The target is a DUF3291 domain-containing protein. Its binding site combines a helical face, a neighboring strand with the loop that follows it, and the N-terminal segment.

Target sequence: MLRSRWRAGPAAGAQGPVLVAITEFTARNPLHLPGIARAGFALAREWDDLEGAVGVWLWAEPGRRRTGSVSVWTGERAVRGFVRLPAHVAIMRRYRGRGSLSSATWTAERFDEREIWRTAYRRLSRAPEGAAPRP

The starting binder is an 84-residue minibinder: SKSSRVSRILELIDAMVELLESFEVSDSPDSIREYRFIIRQMNTIARRALKRVKKSGGNEEDVRRLKRFIRRADSYRASVKRSQ

The two are predicted to dock like this:
Amino acid sequence: MLRSRWRAGPAAGAQGPVLVAITEFTARNPLHLPGIARAGFALAREWDDLEGAVGVWLWAEPGRRRTGSVSVWTGERAVRGFVRLPAHVAIMRRYRGRGSLSSATWTAERFDEREIWRTAYRRLSRAPEGAAPRP
Amino acid sequence: SKSSRVSRILELIDAMVELLESFEVSDSPDSIREYRFIIRQMNTIARRALKRVKKSGGNEEDVRRLKRFIRRADSYRASVKRSQ
Repeated sequence: MLRSRWRAGPAAGAQGPVLVAITEFTARNPLHLPGIARAGFALAREWDDLEGAVGVWLWAEPGRRRTGSVSVWTGERAVRGFVRLPAHVAIMRRYRGRGSLSSATWTAERFDEREIWRTAYRRLSRAPEGAAPRP
Repeated sequence: SKSSRVSRILELIDAMVELLESFEVSDSPDSIREYRFIIRQMNTIARRALKRVKKSGGNEEDVRRLKRFIRRADSYRASVKRSQ
């Protein structure tokens, strides 16, 4: 699995519980992966403006036609703001029907970069059966 | 249009280069396999596109751009081998 560097958001250093969101896109055609990954990195450039964003990693497994994100938020309100972001919606529309999307969330008692990534990696190493809840 | 098709291929190639450059360099076998997979795909796409452009009588600039890309992909391959 390839992983980006951590990109901090405006809520970096937040104390207390955080909401972790993972997304996974599995492409039908491996040629879609470079484009969706580029769109993910372009969206990550807006992280500095996302209220309640602690930060994000992007990840990819090109050999398995998989790519996505692990993002950390101060709470569910912040995640909803991100889900409704026009740039995020545009990406979802562009790649609709070109693969399957799954997502999961959980609460961590506090931000711990190594623990959050280890948990996310473990979840991503086990493909979910059927559709998963969206973040 | 025919020029927009070559432009779309070159955009895909640029996205693959960004993919290689945006992720952390890692010594793990799993990361190396994924880098090698991307590099193989880059070479396959570029060589197929070059063959089609040459057969259709495509312009010399498109040929030069695709040849430059193939050289970049070969450089990435050499770099990955040296890291081992």

All structures and outcomes here are computed, so they are plausible predictions that no measurement has confirmed.

The binder's first helix lies against target Leu31, Pro34, Arg38 and Phe41. The loop after it meets the target's N-terminus and strand, while the second helix covers target Leu2 and Glu61 through Gly63. Each variant is made from, and compared with, the parent sequence, meaning the best design so far.

The first variant has arginine in place of Glu11, which grazes target Arg38, and aspartate in place of Phe23, which nestles among target Leu2, Arg3, Ser4, Phe41, Leu58, Trp59 and Ala60. It underperforms in silico. The binder shifts, Arg11 only brushes target Leu31, and Asp23 makes just a backbone hydrogen bond to target Arg5. Losing an aromatic ring from a largely nonpolar pocket is the likely cause, although neither swap is tested alone.

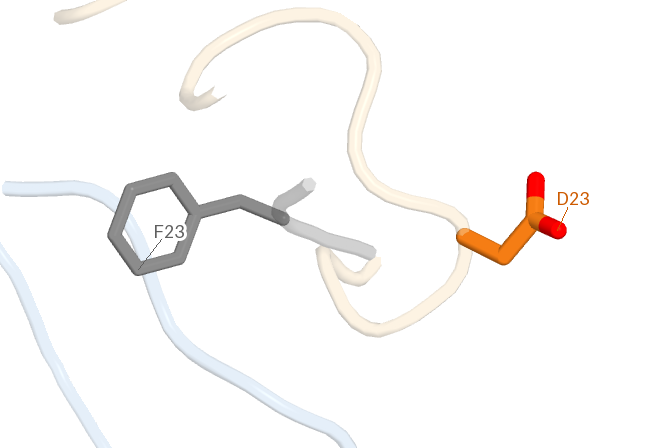
Aspartate (orange) in place of Phe23 (gray), with the old binder laid onto the new pose and no target residue, blue in other close-ups, near enough to draw. Dashes in these pictures mark polar contacts in a single prediction; the text counts only contacts that most of the models share.

Aspartate in place of Glu11 shortens the acid lying at the edge of target Arg38. Predicted binding is essentially unchanged, and the parent sequence stays. Asp11 forms a salt bridge with that arginine, but exposed charge pairs often gain little over their interactions with water.

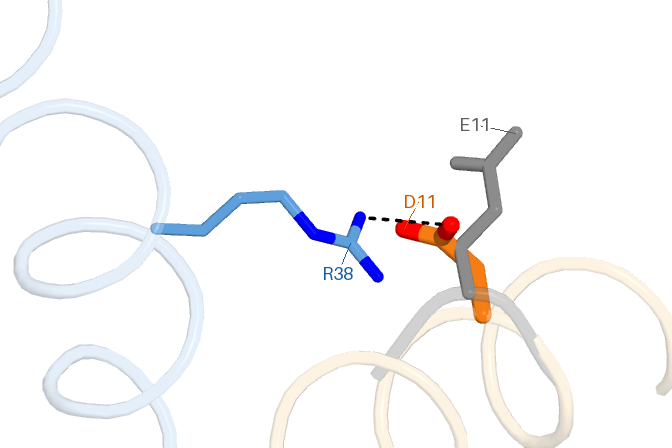
Aspartate in place of Glu11, with target Arg38.

Next comes glutamine in place of Glu34, which rests against target Leu2, Glu61 and Pro62 and hydrogen bonds to the Gly63 backbone. This variant performs on a par with the parent sequence in silico. Gln34 preserves those contacts without repelling target Glu61. However, binder Asp30, now bonded to the backbone of target Met1, approaches the same acid, perhaps offsetting the relief.

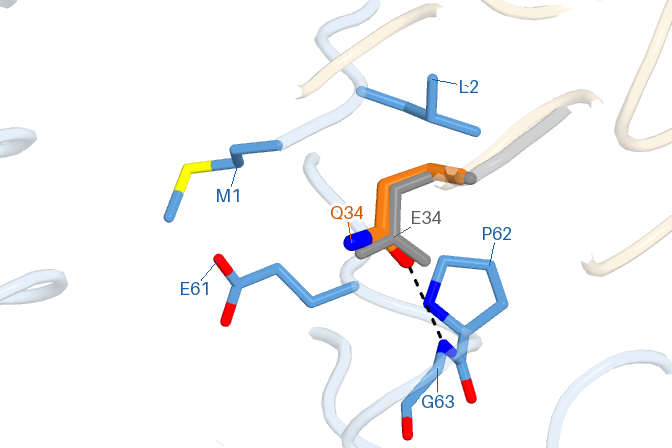
Glutamine in place of Glu34, with target Leu2, Glu61, Pro62 and Gly63.

Another variant pairs isoleucine in place of Glu34 with isoleucine in place of Leu19, a residue that skims target Leu33, Pro34 and Ala37. The pair is predicted to diminish binding. Ile19 settles against target Pro34 and Ala37, but Ile34 lacks the hydrogen bond to target Gly63, and binder Phe37 loses its hold on that loop. A polar tip at position 34 may help seat the second helix.

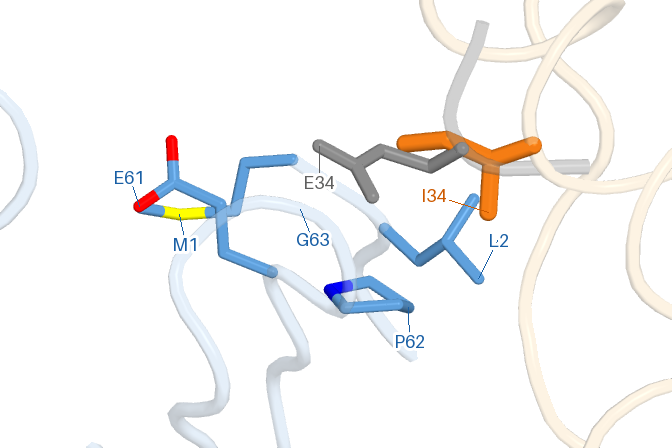
Isoleucine in place of Glu34, with target Leu2, Glu61, Pro62 and Gly63.

Tyrosine in place of Asp14, which just reaches target Arg38, comes with tyrosine in place of Phe37, which covers target Pro62 and Gly63. Modelled binding holds steady, and neither swap is kept. Both tyrosines repeat the old contacts, suggesting that their hydroxyls find nothing useful to do.

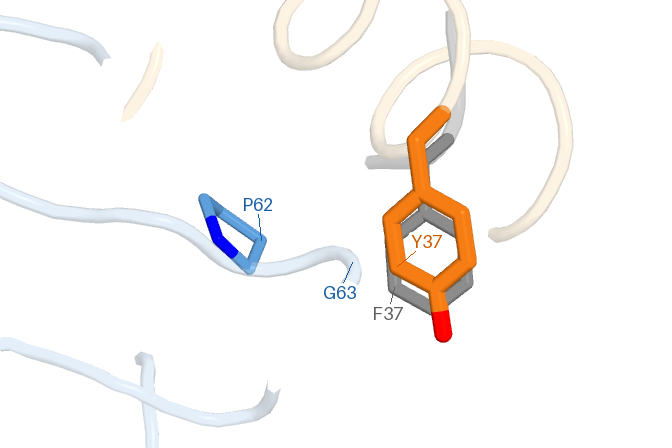
Tyrosine in place of Phe37, with target Pro62 and Gly63.

Isoleucine in place of Leu19 now appears alone, at the loose contact with target Leu33, Pro34 and Ala37. It makes no appreciable difference in silico, despite a closer fit against the latter two. This points to Ile34 as the probable liability in the earlier pair.

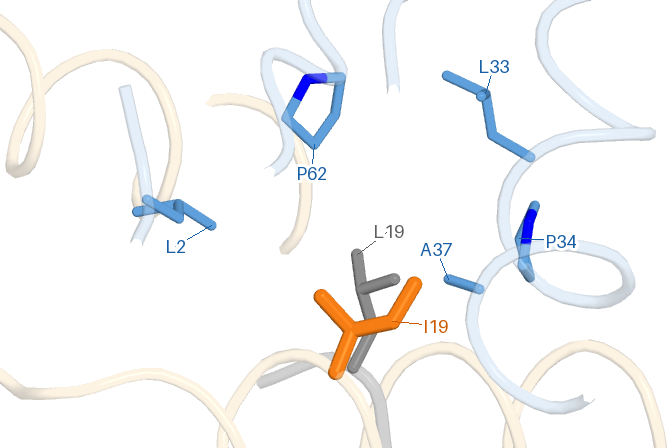
Isoleucine in place of Leu19, with target residues including Leu33, Pro34 and Ala37.

Tryptophan in place of Glu34 brings a large ring to the position beside target Leu2 and the Glu61 to Gly63 loop. It is predicted to diminish binding sharply. Trp34 retains only target Pro62, binder Phe37 again leaves the loop, and binder Phe23 loses target Ser4. The ring seems unable to reproduce the fit and hydrogen bond of a slender polar side chain.

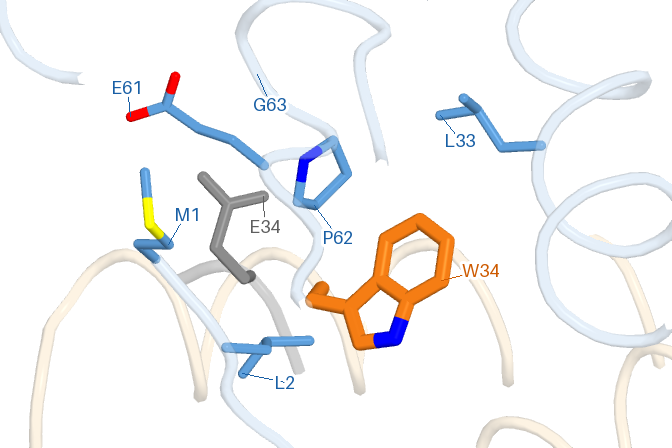
Tryptophan in place of Glu34, with target residues including Leu2, Glu61, Pro62 and Gly63.

Lysine in place of Glu34 reverses the charge near target Glu61, and is joined by tryptophan in place of Ser22, which sits against target Phe41. This variant underperforms badly in silico. No reliable bound arrangement emerges, so contacts cannot explain the result or divide the blame. Offering an opposite charge to a target acid is evidently no guarantee.

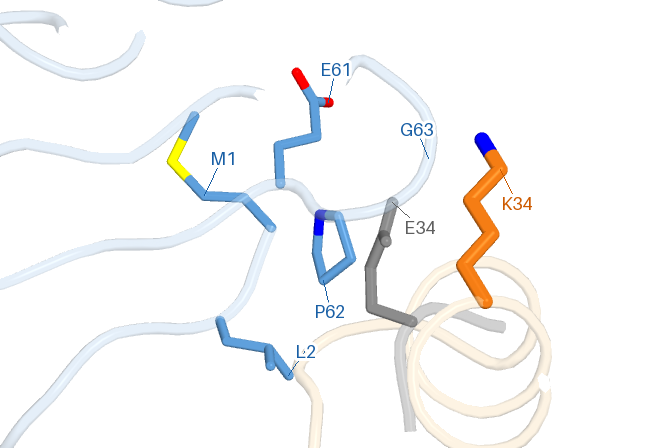
Lysine in place of Glu34, with target Leu2, Glu61, Pro62 and Gly63.

The next variant has glycine in place of Ser22, beside target Phe41, and isoleucine in place of Phe37, over target Pro62 and Gly63. Together they are predicted to boost binding, and both enter the parent sequence. Gly22 lightly touches target Ser4, Arg5 and Phe41, while Ile37 rests on target Pro62. Smaller side chains may let the binder settle more comfortably, but the contacts show no obvious gain and neither swap can be credited alone.

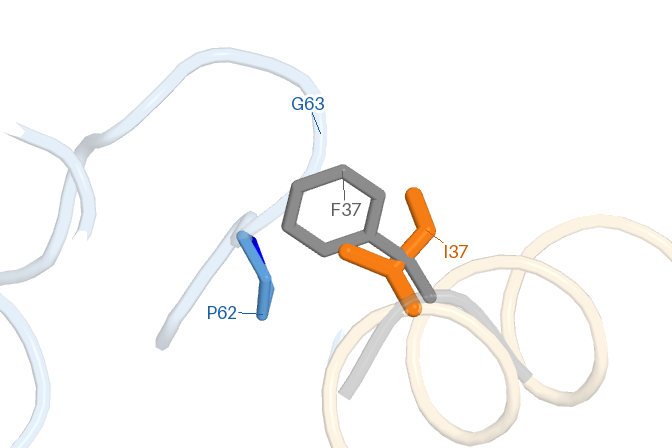
Isoleucine in place of Phe37, with target Pro62 and Gly63.

Tyrosine in place of Gly22, at that light contact, is combined with leucine in place of Asp30, which grazes target Met1. The combination underperforms by a wide margin in silico. Tyr22 presses against target Ser4, Phe41 and Leu58, Leu30 brushes target Met1 and Tyr121, and binder Leu19 loses its packing against target Pro34. Both variants with a ring at position 22 fare poorly, hinting at crowding, though each carries a second swap.

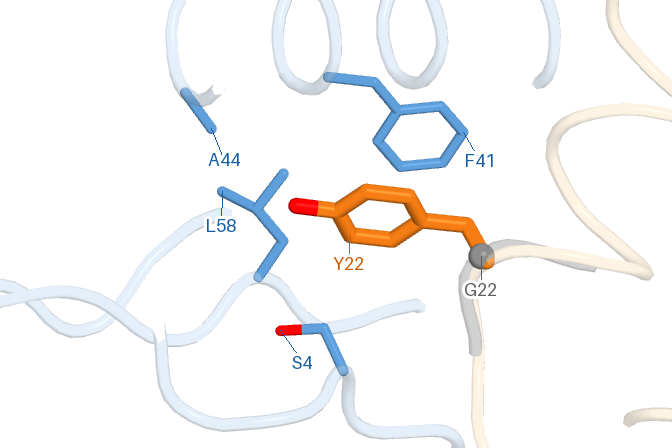
Tyrosine in place of Gly22, with target Ser4, Phe41, Ala44 and Leu58.

Glutamate in place of Ala15, which lies against target Pro34 and Arg38, accompanies leucine in place of Glu24, which pairs its backbone with target Arg3 and touches Ser4 and Arg5. These swaps are predicted to diminish binding. Leu24 keeps the old contacts, and Glu15 even adds target Gly35 and a salt bridge to Arg38. Possible costs are partly burying a charge at position 15 and removing an acid from beside the target's N-terminal arginines.

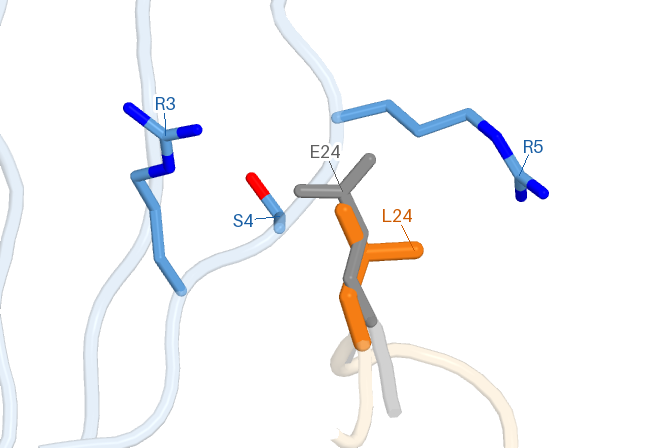
Leucine in place of Glu24, with target Arg3, Ser4 and Arg5.

Glutamate in place of the binder's own Ser4 alters a first-helix position with no steady target contact. The variant underperforms in silico. Glu4 has no steady partner either, so the contacts leave this result unexplained.

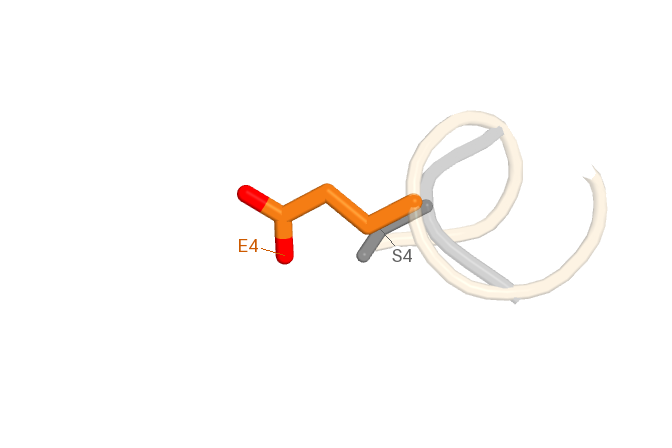
Glutamate in place of binder Ser4, with no target residue near enough to draw.

Serine in place of Gln41 shortens a second-helix side chain that just reaches target Pro30. It outperforms the parent sequence in silico and is carried forward. Ser41 makes no lasting target contact, but binder Leu19 now also meets target Arg38 and Phe41. The benefit may be indirect, with less bulk here letting the first helix sit closer.

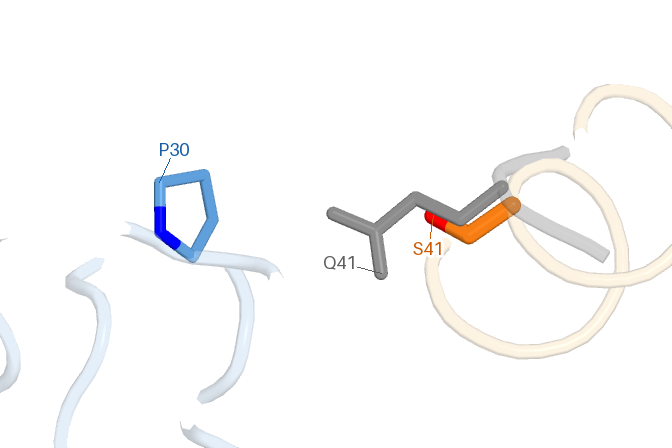
Serine in place of Gln41, with target Pro30.

Methionine in place of Leu19, which now contacts target Pro34, Ala37, Arg38 and Phe41, is tried with glutamine in place of Glu34, beside target Glu61. Computed binding stays about level, so neither is adopted. Met19 holds only target Pro34 and Ala37. Gln34 again preserves the hydrogen bond to target Gly63 as binder Asp30 nears target Glu61, supporting the idea that shape and hydrogen bonding matter more at position 34 than negative charge.

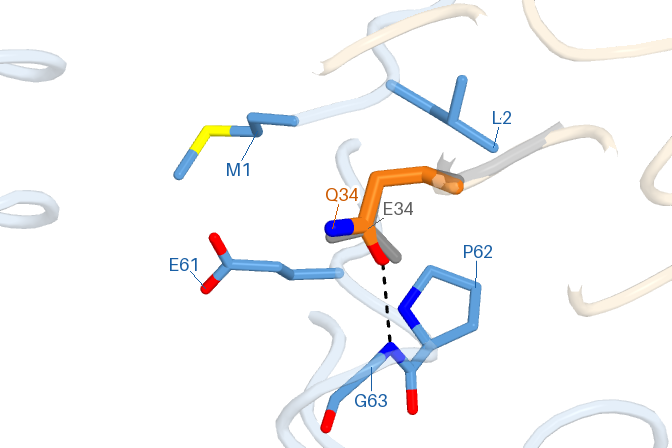
Glutamine in place of Glu34, with target Met1, Leu2, Glu61, Pro62 and Gly63.

Phenylalanine in place of Met16 changes a side chain that leans on target Pro34. The swap is predicted to diminish binding greatly. Phe16 still touches the proline, but binder Leu19 loses target Arg38 and Phe41. A rigid ring probably props the helix away where flexible methionine can adapt.

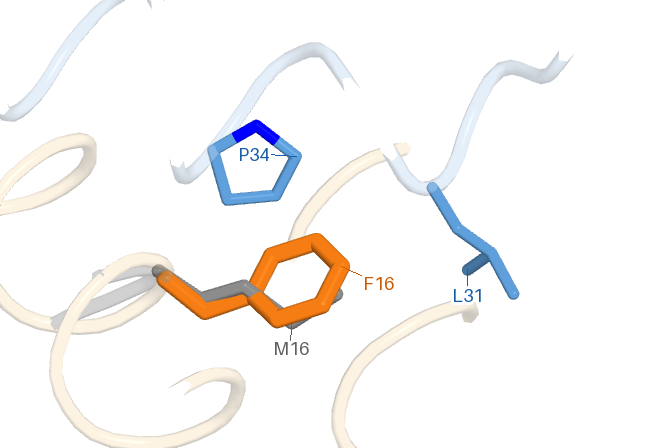
Phenylalanine in place of Met16, with target Leu31 and Pro34.

Proline in place of Met16, at the same contact, is paired with arginine in place of Tyr35, which lies against target Leu2. In silico, this variant underperforms severely. Pro16 scarcely reaches target Pro34, while Arg35 keeps target Leu2. Proline tends to disrupt helices and a charged group is a poor partner for leucine, so either swap could contribute.

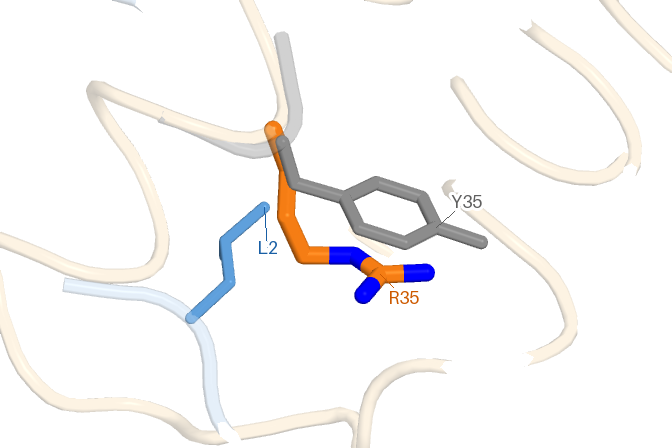
Arginine in place of Tyr35, with target Leu2.

The best design overall has glycine in place of Ser22, isoleucine in place of Phe37 and serine in place of Gln41. It far outperforms the starting binder in silico, and its interface is predicted with confidence.

Final sequence: SKSSRVSRILELIDAMVELLEGFEVSDSPDSIREYRIIIRSMNTIARRALKRVKKSGGNEEDVRRLKRFIRRADSYRASVKRSQ

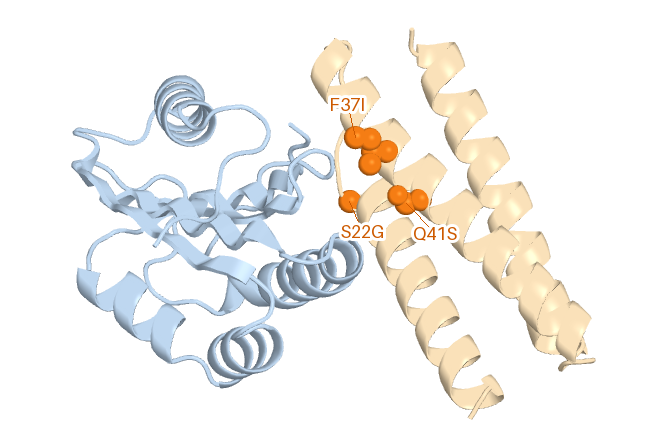
The whole final complex, with the target pale blue, the binder pale orange and the side chains that differ from the start as orange spheres.

The predictions favor a binder that seats Phe23 between the target's N-terminus, Phe41 and the Leu58 to Ala60 strand, with binder Glu24 pairing its backbone to target Arg3. On the first helix, they favor nonaromatic, nonpolar side chains around target Pro34: Leu12, a small Ala15, a flexible Met16 and Leu19, where isoleucine or methionine appears tolerated. Binder Glu18 adds a salt bridge to target Arg45. On the second helix, they favor glutamate or glutamine at position 34 to bond with the target's Gly63 backbone, Tyr35 against target Leu2, and Ile37 and Ile38 against target Pro62. Small residues appear to suit binder positions 22 and 41.

The predictions argue against phenylalanine at binder position 16, hydrophobic replacements at 34 and glutamate at 4. Less certainly, because the evidence comes from paired swaps, they also disfavor an acid at 15 or 23, proline at 16, a large ring at 22 and lysine at 34. Across this site, added contacts seem to count for less than side chains that let both helices and the connecting loop sit on the target together.